How does a binder grip a surface where charged and polar side chains lie right beside greasy ones? That is the problem posed by this target, an ABM domain-containing protein, at a site built from helices, strands and a loop. The binder is a nanobody (VHH).

Target sequence: MFGLTVRFEVRPDTADAFDALVAQTVPLIAEREPRTLIYTTHRVAGDPNARLFYELYRDRDAFEEHENQPHMHRFAAGRQSLLTGPPRIEFITFTAGTGVPVATDA

Starting nanobody: QVQLVESGGGMVQPGGSLRLSCAASGFTFSDSYMSWVRRAPGKGPEWVSTISKGEGKTSYAESVEGRFTISRDNAKNTLYLQMNSLKPEDTALYYCAKYPGATISGGFGYWGQGTQVTVSS

Computed backbone of the complex, before any changes:
């Protein structure tokens, strides 16, 4: 499995626009990326302008396929002006868990 | 220091062609996803095309697919956009964009000053 977190710092006056863009993007991930196991977005308690994404892919190739999706390129372009700065990215290694989805090879 | 310098814009008639170039420096070009993004007057940024790292898989916005071709020359650190069958709707400031690091998860961290493309009769 291949995993990462992405933390966005959203400008307060564009937070609704950012959330709307995410709402447009996540359904396309669900529809088009069967090897994207988890793609979840979160508000952060105590930090109203932060959005934390947790992403888990079957493997590195699945992550690269996600990176090549037109809907992900549109999200990247559309969110540029909505953020206060670059996102913080942390690559993470799965060690243990429950409730992790199993992608089919089909 | 990352630098991206776009060139090749201009005024053309509908149906015309232009080739945009982006000279890149200050990073390992071949390890980077590279994109063209455009901004029409009064609109936000619109993704046009992306080429992945290395020898590069390509992808295109539906509005330009079949008309535009992205390519890269990793030996010359140069990104290209061949634009054919241009339409008035393609009028925009075109930016060359680099994602932070080797992944698009960070969004566009760097982009150039842009080159103007104007398509009018």
């Amino acid at each position: 499995m291949f995993g990462l977190t992405v933390r966005f710092e959203v400008r307060p006056d564009t937070a609704d626009a950012f959330d709307a863009l995410v709402a447009q993007t996540v359904p396309l991930i669900a529809e088009r990326e069967p090897r994207t196991l988890i793609y979840t977005t979160h508000r952060v308690a105590g930090d109203p302008n932060a959005r934390l994404f947790y992403e888990l892919y079957r493997d590195r190739d699945a992550f690269e396929e996600h990176e090549n999706q037109p809907h992900m390129h549109r999200f990247a372009a559309g969110r540029q002006s909505l953020l206060t700065g670059p996102p913080r990215i942390e690559f993470i290694t799965f060690t243990a868990g429950t409730g992790v989805p199993v992608a089919t090879d089909a | 220091q990352v630098q991206l310098v776009e060139s090749g814009g201009g005024m053309v008639q509908p149906g015309g062609s232009l080739r945009l170039s982006c000279a890149a420096s200050g990073f390992t070009f071949s390890d980077s996803y590279m994109s063209w993004v455009r901004r029409a007057p009064g609109k936000g940024p619109e993704w046009v095309s992306t080429i992945s790292k290395g020898e590069g898989k390509t992808s295109y916005a539906e509005s330009v697919e079949g008309r535009f071709t992205i390519s890269r020359d990793n030996a010359k650190n140069t990104l290209y956009l061949q634009m054919n069958s241009l339409k008035p709707e393609d009028t925009a400031l075109y930016y060359c964009a680099k994602y932070p690091g080797a992944t698009i998860s960070g969004g566009f961290g760097y982009w150039g000053q842009g080159t103007q493309v104007t398509v009018s009769s």

Every structure and outcome here comes from a computed prediction of the interface, and none is measured. Numbering runs sequentially along each chain, with no antibody scheme. All swaps are in the binder, and each variant is compared with the parent, the best design so far.

At the start, the binder's CDR3 loop meets target Phe63, Glu67, Met72, His73, Ala77, Arg79 and Gln80. CDR1 touches target Glu67, CDR2 reaches Asn68 and His73, and framework residues Val37, Trp47 and Trp111 also rest on the helical surface.

Does Y99D improve predicted binding to the target?

Result: No, it makes predicted binding worse. In the parent, Tyr99 of CDR3 hydrogen-bonds to target His73. The much shorter, charged aspartate may not reach that partner, though the variant cannot be placed reliably enough to tell. Tyr99 stays.

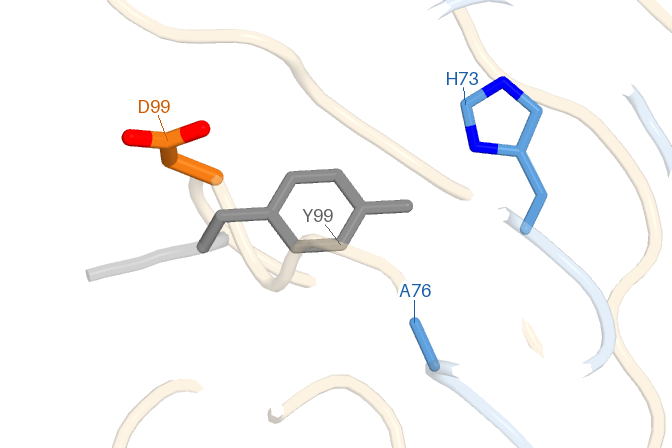
Y99D laid onto the parent's pose near target His73 and Ala76, with the old side chain gray, the new one orange and target residues blue. Each close-up shows one of several predicted models, with close polar atoms joined by dashes; the discussion ignores those that don't recur across predictions.

Can you tell whether G106H/G107R damages the interface?

Result: Yes, binding is predicted to suffer. These CDR3 glycines only brush the target, Gly106 at Arg79, Pro87 and Ile89, and Gly107 at Arg79 and Gln80. Two large side chains may crowd or stiffen the loop, but no dependable pose emerges, and neither swap is kept.

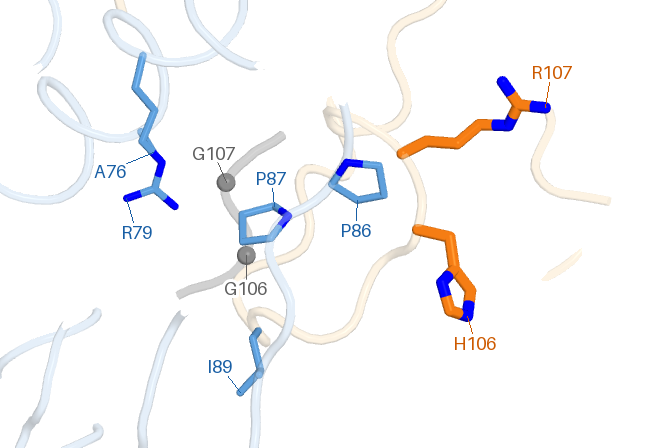
G106H/G107R overlaid on the parent's pose, near target Arg79, Pro86, Pro87 and Ile89.

How does the T103S/I104F/F108Y variant bind compared with the parent?

Result: It is predicted to bind more weakly. In the parent's CDR3, Thr103 lies against target Phe63 and hydrogen-bonds to Glu67, Ile104 nestles among target Glu67, Met72 and His73, and Phe108 covers target Ala77. The variant's placement is uncertain, so the loss cannot be traced to any one swap.

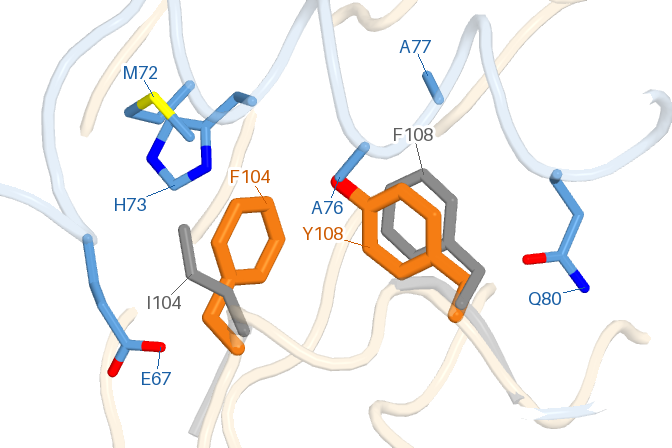
I104F and F108Y with target Glu67, Met72, His73, Ala77 and Gln80.

Does G107Q cost anything in binding?

Result: Yes, predicted binding falls. Glutamine replaces the glycine that skims target Arg79 and Gln80, and its own contacts are unresolved. Since the variant carrying Arg107 also lost ground, this position may need glycine's small size or backbone freedom.

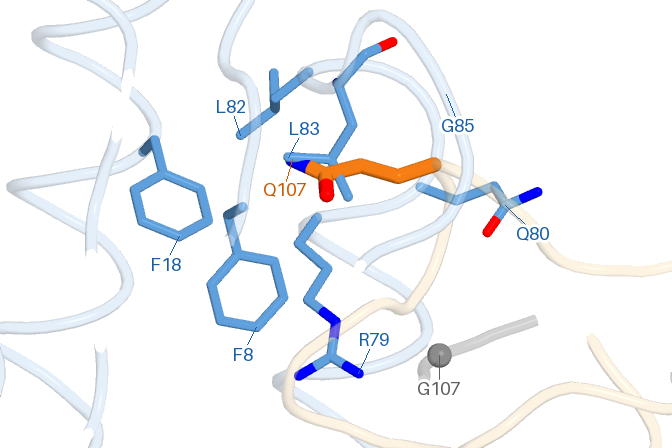
G107Q set onto the parent's pose, among target Phe8, Arg79, Gln80 and Leu83.

Is S105E a gain, a loss or neutral for binding?

Result: Neutral, as modelled. The backbone of CDR3 Ser105 hydrogen-bonds to target Arg79, whereas Glu105 makes no lasting contact. Binder Tyr99 gains packing against target His73, which may compensate. The starting design remains the parent.

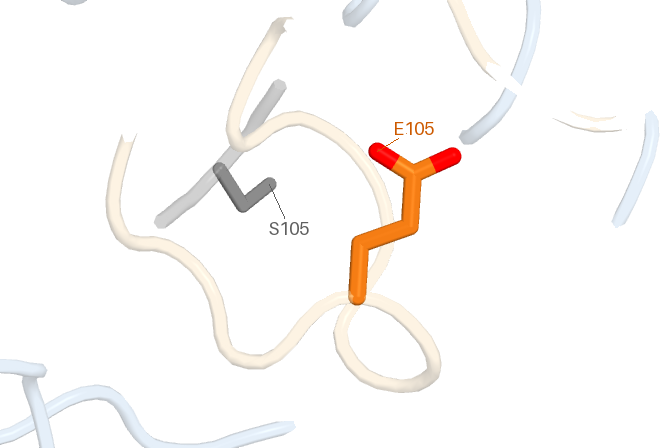
S105E, with the old binder laid onto the new pose and no target residue close enough to draw.

Does K57N/A102E/G106Y improve binding?

Result: Yes, in the prediction, and it becomes the parent. In CDR3, Glu102 lies against target Phe91 and Tyr106 against target Ile89, where alanine and glycine hardly touched anything. In CDR2, Asn57 only grazes target Asn68, which lysine leaned on. Binder Ser59 and Tyr99 add packing on target Pro70 and His73 respectively, while Thr103 leaves target Phe63. Covering the hydrophobic strand residues plausibly helps, although no swap is isolated.

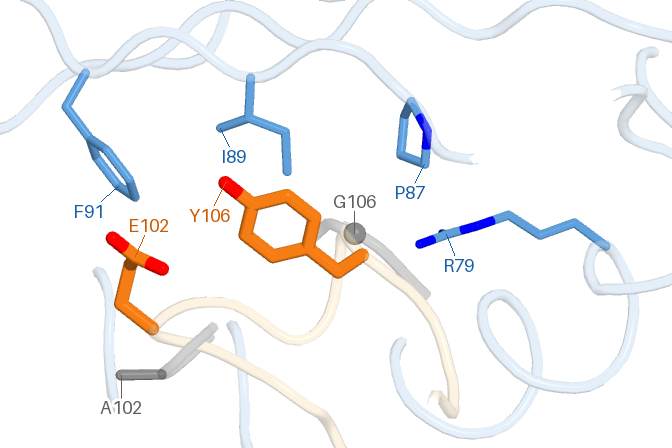
G106Y and A102E with target Arg79, Pro87, Ile89 and Phe91.

Would you expect P100R to damage the interface?

Result: No, it is predicted to benefit binding, and it is carried forward. Pro100 in CDR3 has no stable contact, but arginine reaches target Pro86. Binder Tyr33 shifts from target Asn68 to His73, Tyr99 meets target Ala76, and Thr103 regains target Phe63. The benefit could come from the longer side chain or from freeing the backbone of proline's ring.

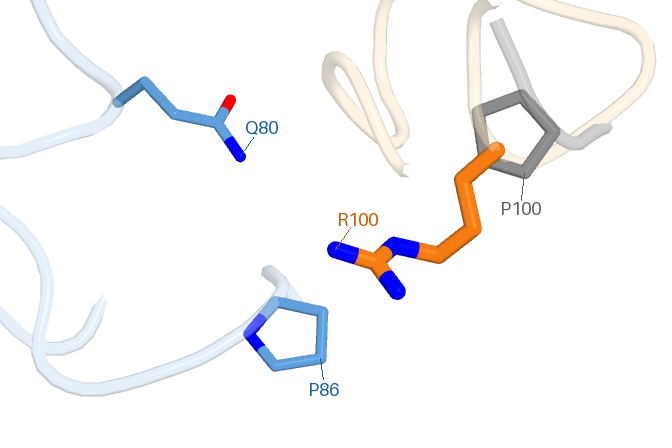
P100R with target Gln80 and Pro86.

How does I104G/F108L compare with the parent in binding?

Result: It is predicted to bind about as well, and the parent stays. Gly104 keeps the backbone hydrogen bond to target Glu67 but gives up the one to Arg79, along with all of isoleucine's packing. Leu108 reproduces phenylalanine's contacts with target Ala76, Ala77 and Gln80. Among other shifts, a new backbone bond from binder Ser105 to target Glu67 may help offset the losses.

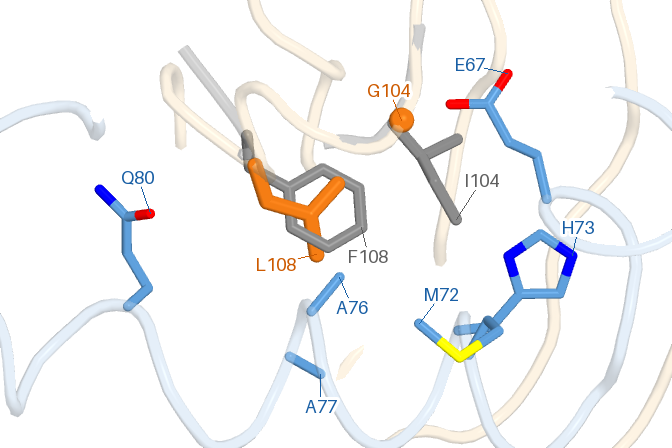
I104G/F108L with target Glu67, Met72, His73, Ala76, Ala77 and Gln80.

Is there any binding cost to S105T?

Result: No cost; predicted binding holds. Threonine keeps the backbone bond to target Arg79 and, with its extra methyl group, reaches Val6 and Ile89. Meanwhile binder Thr103 loses target Phe91 and Phe108 loses target Ala76, perhaps an even trade. The parent is unchanged.

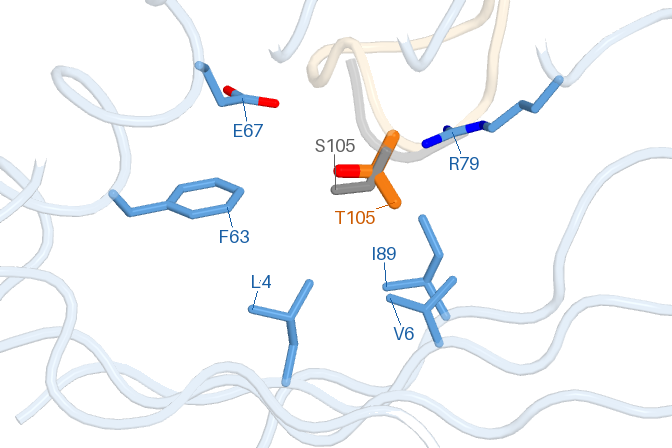
S105T with target Val6, Glu67, Arg79 and Ile89.

Would you label I104F a gain, a loss or neutral?

Result: A large predicted loss. Phenylalanine touches the same target residues as isoleucine, Glu67, Met72 and His73, and keeps both backbone bonds. Only the contact of binder Thr103 with target Phe91 disappears, so the contacts explain little. A broad, rigid ring may fit poorly against these helical residues.

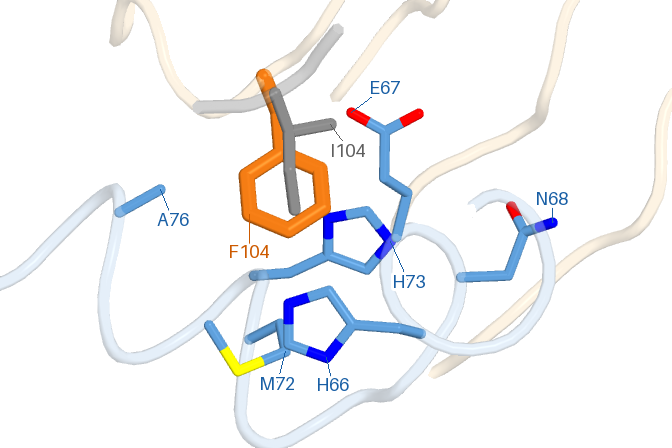
I104F with target Glu67, Met72, His73 and Ala76.

Does S32Y/S105T strengthen binding?

Result: Yes, predicted binding improves, and both swaps are kept. Thr105 again meets target Val6, Ile89 and Arg79, and now bonds to Glu67 through both backbone and side chain. Binder Tyr33 moves to target Glu67 and Trp47 to target Ala77, while Tyr99 loses its bond to target His73. Position 32 in CDR1 has no consistent contact before or after. Because S105T alone was neutral on this parent, Tyr32 seems to contribute indirectly, possibly in concert with threonine.

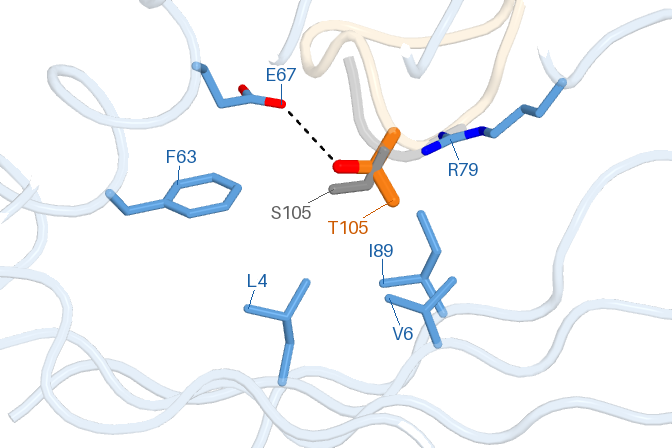
S105T with target Leu4, Val6, Phe63, Glu67, Arg79 and Ile89.

Can you say whether N57S/I104L/Y106L harms the interface?

Result: Yes, binding is expected to suffer. Leu104 keeps isoleucine's contacts, Leu106 touches target Pro87 as well as Ile89, and Ser57 trades packing on target Asn68 for a bond to its backbone. Binder Ser52 also bonds to Asn68, but Thr105 loses its side-chain bond to target Glu67. That loss, or leucine's different branching, may outweigh the additions.

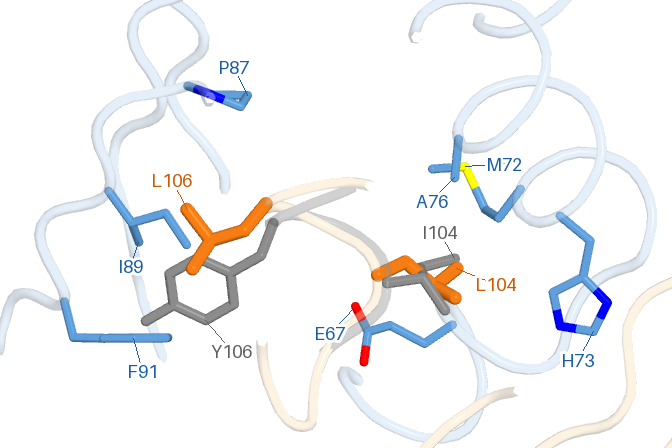
I104L and Y106L with target Glu67, Met72, His73, Pro87 and Ile89.

How does T103S/I104F bind relative to the parent?

Result: Far more weakly, by prediction. The parent's Thr103 rests on target Phe63 and Glu67, and its Ile104 on target Glu67, Met72, His73 and Ala76. The variant has no trustworthy pose. I104F was very damaging alone, making it the likelier cause, though serine may add to the harm.

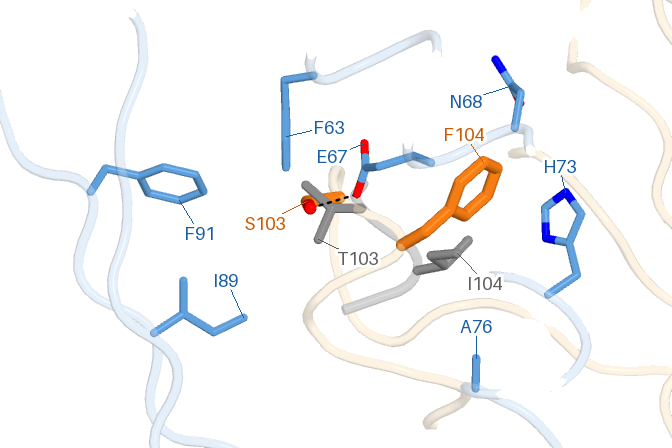
T103S/I104F with target Phe63, Glu67, His73 and Ala76.

Does R100Y/T103G/I104M cost any binding?

Result: No, modelled binding holds, and the parent stays. Tyr100 takes over arginine's contact with target Pro86, while Gly103 loses target Phe63 and only skims Glu67. Met104 lies against target Glu67, Met72 and Ala76, dropping His73 but adding a backbone bond to Arg79. Flexible methionine may adapt where phenylalanine cannot, although opposing effects could be cancelling.

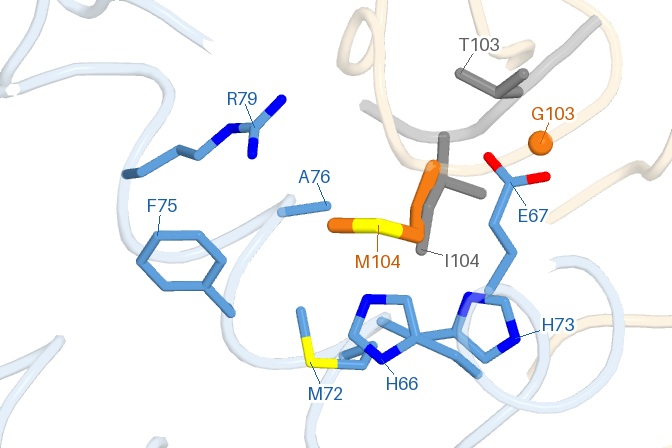
I104M and T103G with target Glu67, Met72, His73, Ala76 and Arg79.

Is E102Y/T103H/F108H a gain, a loss or neutral?

Result: A large predicted loss. In the parent, Glu102 only grazes target Glu67, but Thr103 sits against target Phe63 and Glu67, and Phe108 against target Ala77 and Gln80. Histidine may be too bulky at 103 or too polar at 108. Without a reliable pose, the cause stays open.

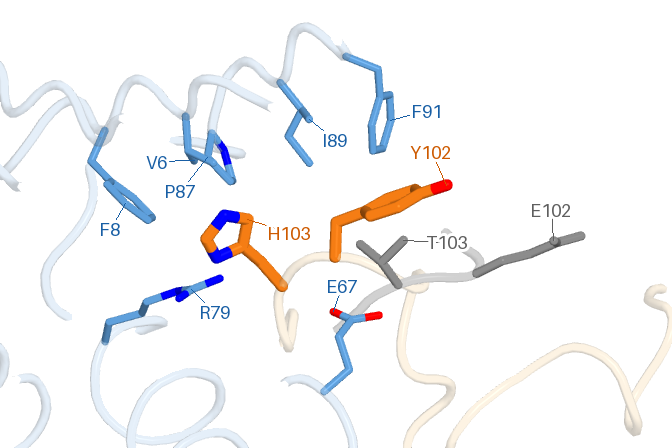
T103H and E102Y laid onto the parent's pose, near target Val6, Glu67, Ile89 and Phe91.

Does R100I/I104L/T105S improve binding?

Result: No, it makes predicted binding much worse. Ile100 no longer reaches target Pro86. Leu104 adds a backbone bond to target Arg79 but lets go of Met72 and Ala76. Ser105 keeps target Arg79 and Ile89, yet loses Val6 and both bonds to Glu67. Thinner contact along CDR3 is a plausible explanation.

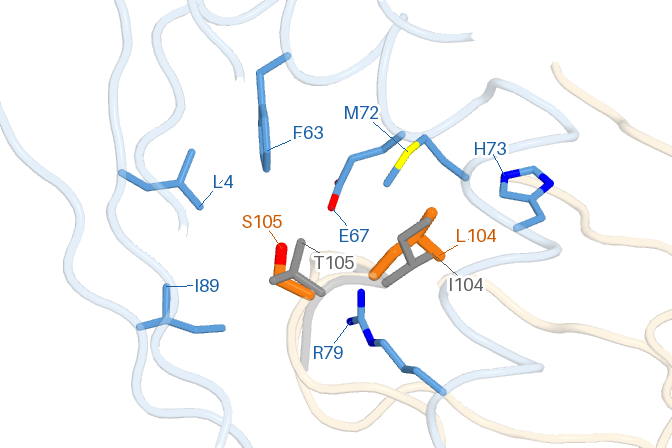
I104L and T105S with target Glu67, Met72, His73, Arg79 and Ile89.

Would you expect T58I/Y106F/F108Y to damage the interface?

Result: Yes, binding is predicted to suffer badly. Phe106 still touches target Ile89, and Tyr108 keeps the backbone bond to target Gln80 while its packing shifts from Gln80 to Ala76. Position 58 in CDR2 has no regular contact either way, but its neighbour Ser59 loses target Pro70 and the bond to His73. A disturbed CDR2 or an awkward hydroxyl at 108 could be responsible.

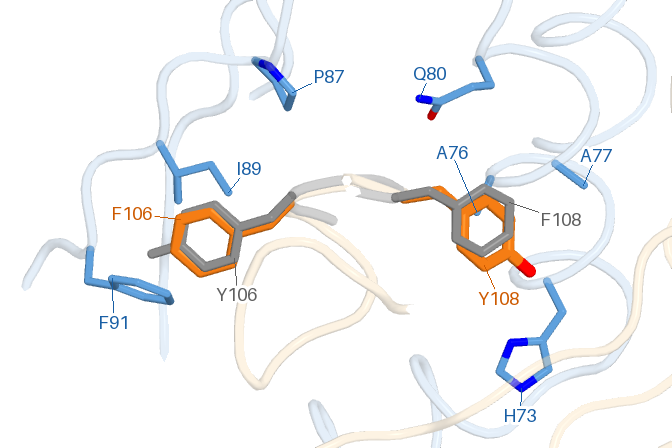
F108Y and Y106F with target Ala76, Ala77, Gln80 and Ile89.

How does I104A/Y106N bind compared with the parent?

Result: It is predicted to bind more weakly. Ala104 makes backbone bonds to target Glu67 and Arg79 but none of isoleucine's packing, and Asn106 merely brushes target Ile89, where tyrosine rested. Lost nonpolar contact may be the cause, although the neutral variant carrying Gly104 cautions against blaming small size at 104 alone.

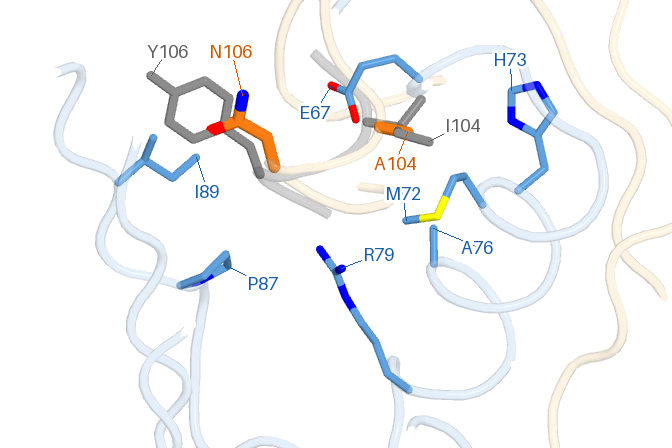
I104A/Y106N with target Glu67, Met72, His73, Arg79 and Ile89.

Does N57K/R100K/Y106T cost anything in binding?

Result: No, it gains predicted binding and becomes the parent. The restored Lys57 lies against target Asn68 as asparagine did, Lys100 touches target Pro86 more lightly than arginine, and Thr106 retains target Ile89. Binder Trp47 regains target Pro70, and Thr103 exchanges packing on target Phe63 for a hydrogen bond to Glu67. Compact threonine may let the loop settle better, but the swaps cannot be credited separately.

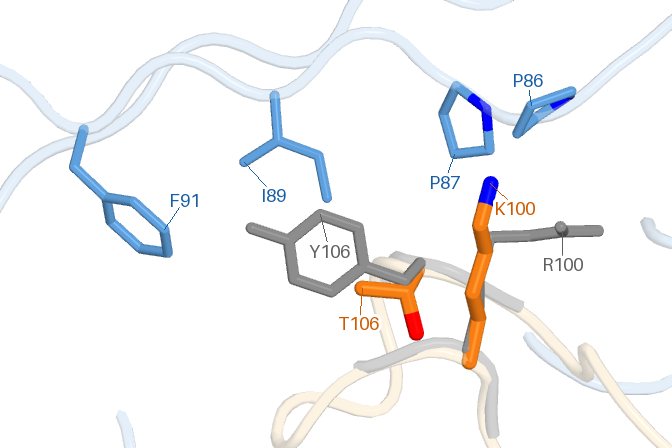
Y106T and R100K with target Pro86, Pro87, Ile89 and Phe91.

This last variant is the best overall, with a confidently modelled interface and far better predicted binding than the start. Its net changes are S32Y/P100K/A102E/S105T/G106T.

Final nanobody: QVQLVESGGGMVQPGGSLRLSCAASGFTFSDYYMSWVRRAPGKGPEWVSTISKGEGKTSYAESVEGRFTISRDNAKNTLYLQMNSLKPEDTALYYCAKYKGETITTGFGYWGQGTQVTVSS

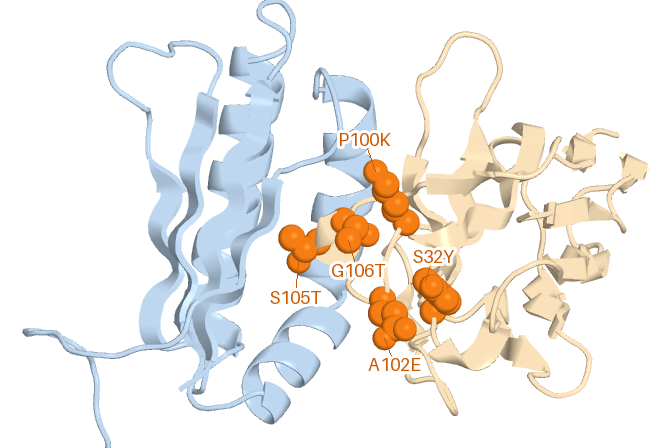
The whole final complex, with the target pale blue, the binder pale orange and side chains that differ from the start as orange spheres.

The predictions favor a CDR3 that pairs hydrogen bonds to the target's helices with nonpolar contact on its strands. Threonines suit this mixed chemistry: Thr103 and Thr105 bond to target Glu67, Thr105 and Thr106 cover target Ile89, and Thr105 also reaches target Val6. Aliphatic Ile104 sits among target Glu67, Met72, His73 and Ala76, and hydrophobic Phe108 covers target Ala77 and Gln80. The loop's backbone bonds to target Glu67, Arg79 and Gln80. There is some latitude, since glycine or methionine at 104 and leucine at 108 appear in neutral combinations.

Around this core, the favored design has a long side chain in place of proline at 100, and Tyr32 alongside Thr105. Binder Tyr33 and Lys57 meet target Asn68, aromatic Trp47 and small, polar Thr50 and Ser59 gather around target His73, and Trp111 rests on target Gln80.

The clearest things to avoid, each predicted to weaken binding on its own, are phenylalanine at 104, aspartate at 99 and glutamine in place of Gly107. Leucine at 104 and tyrosine or histidine at 108 are also suspect, though they appear only alongside other swaps.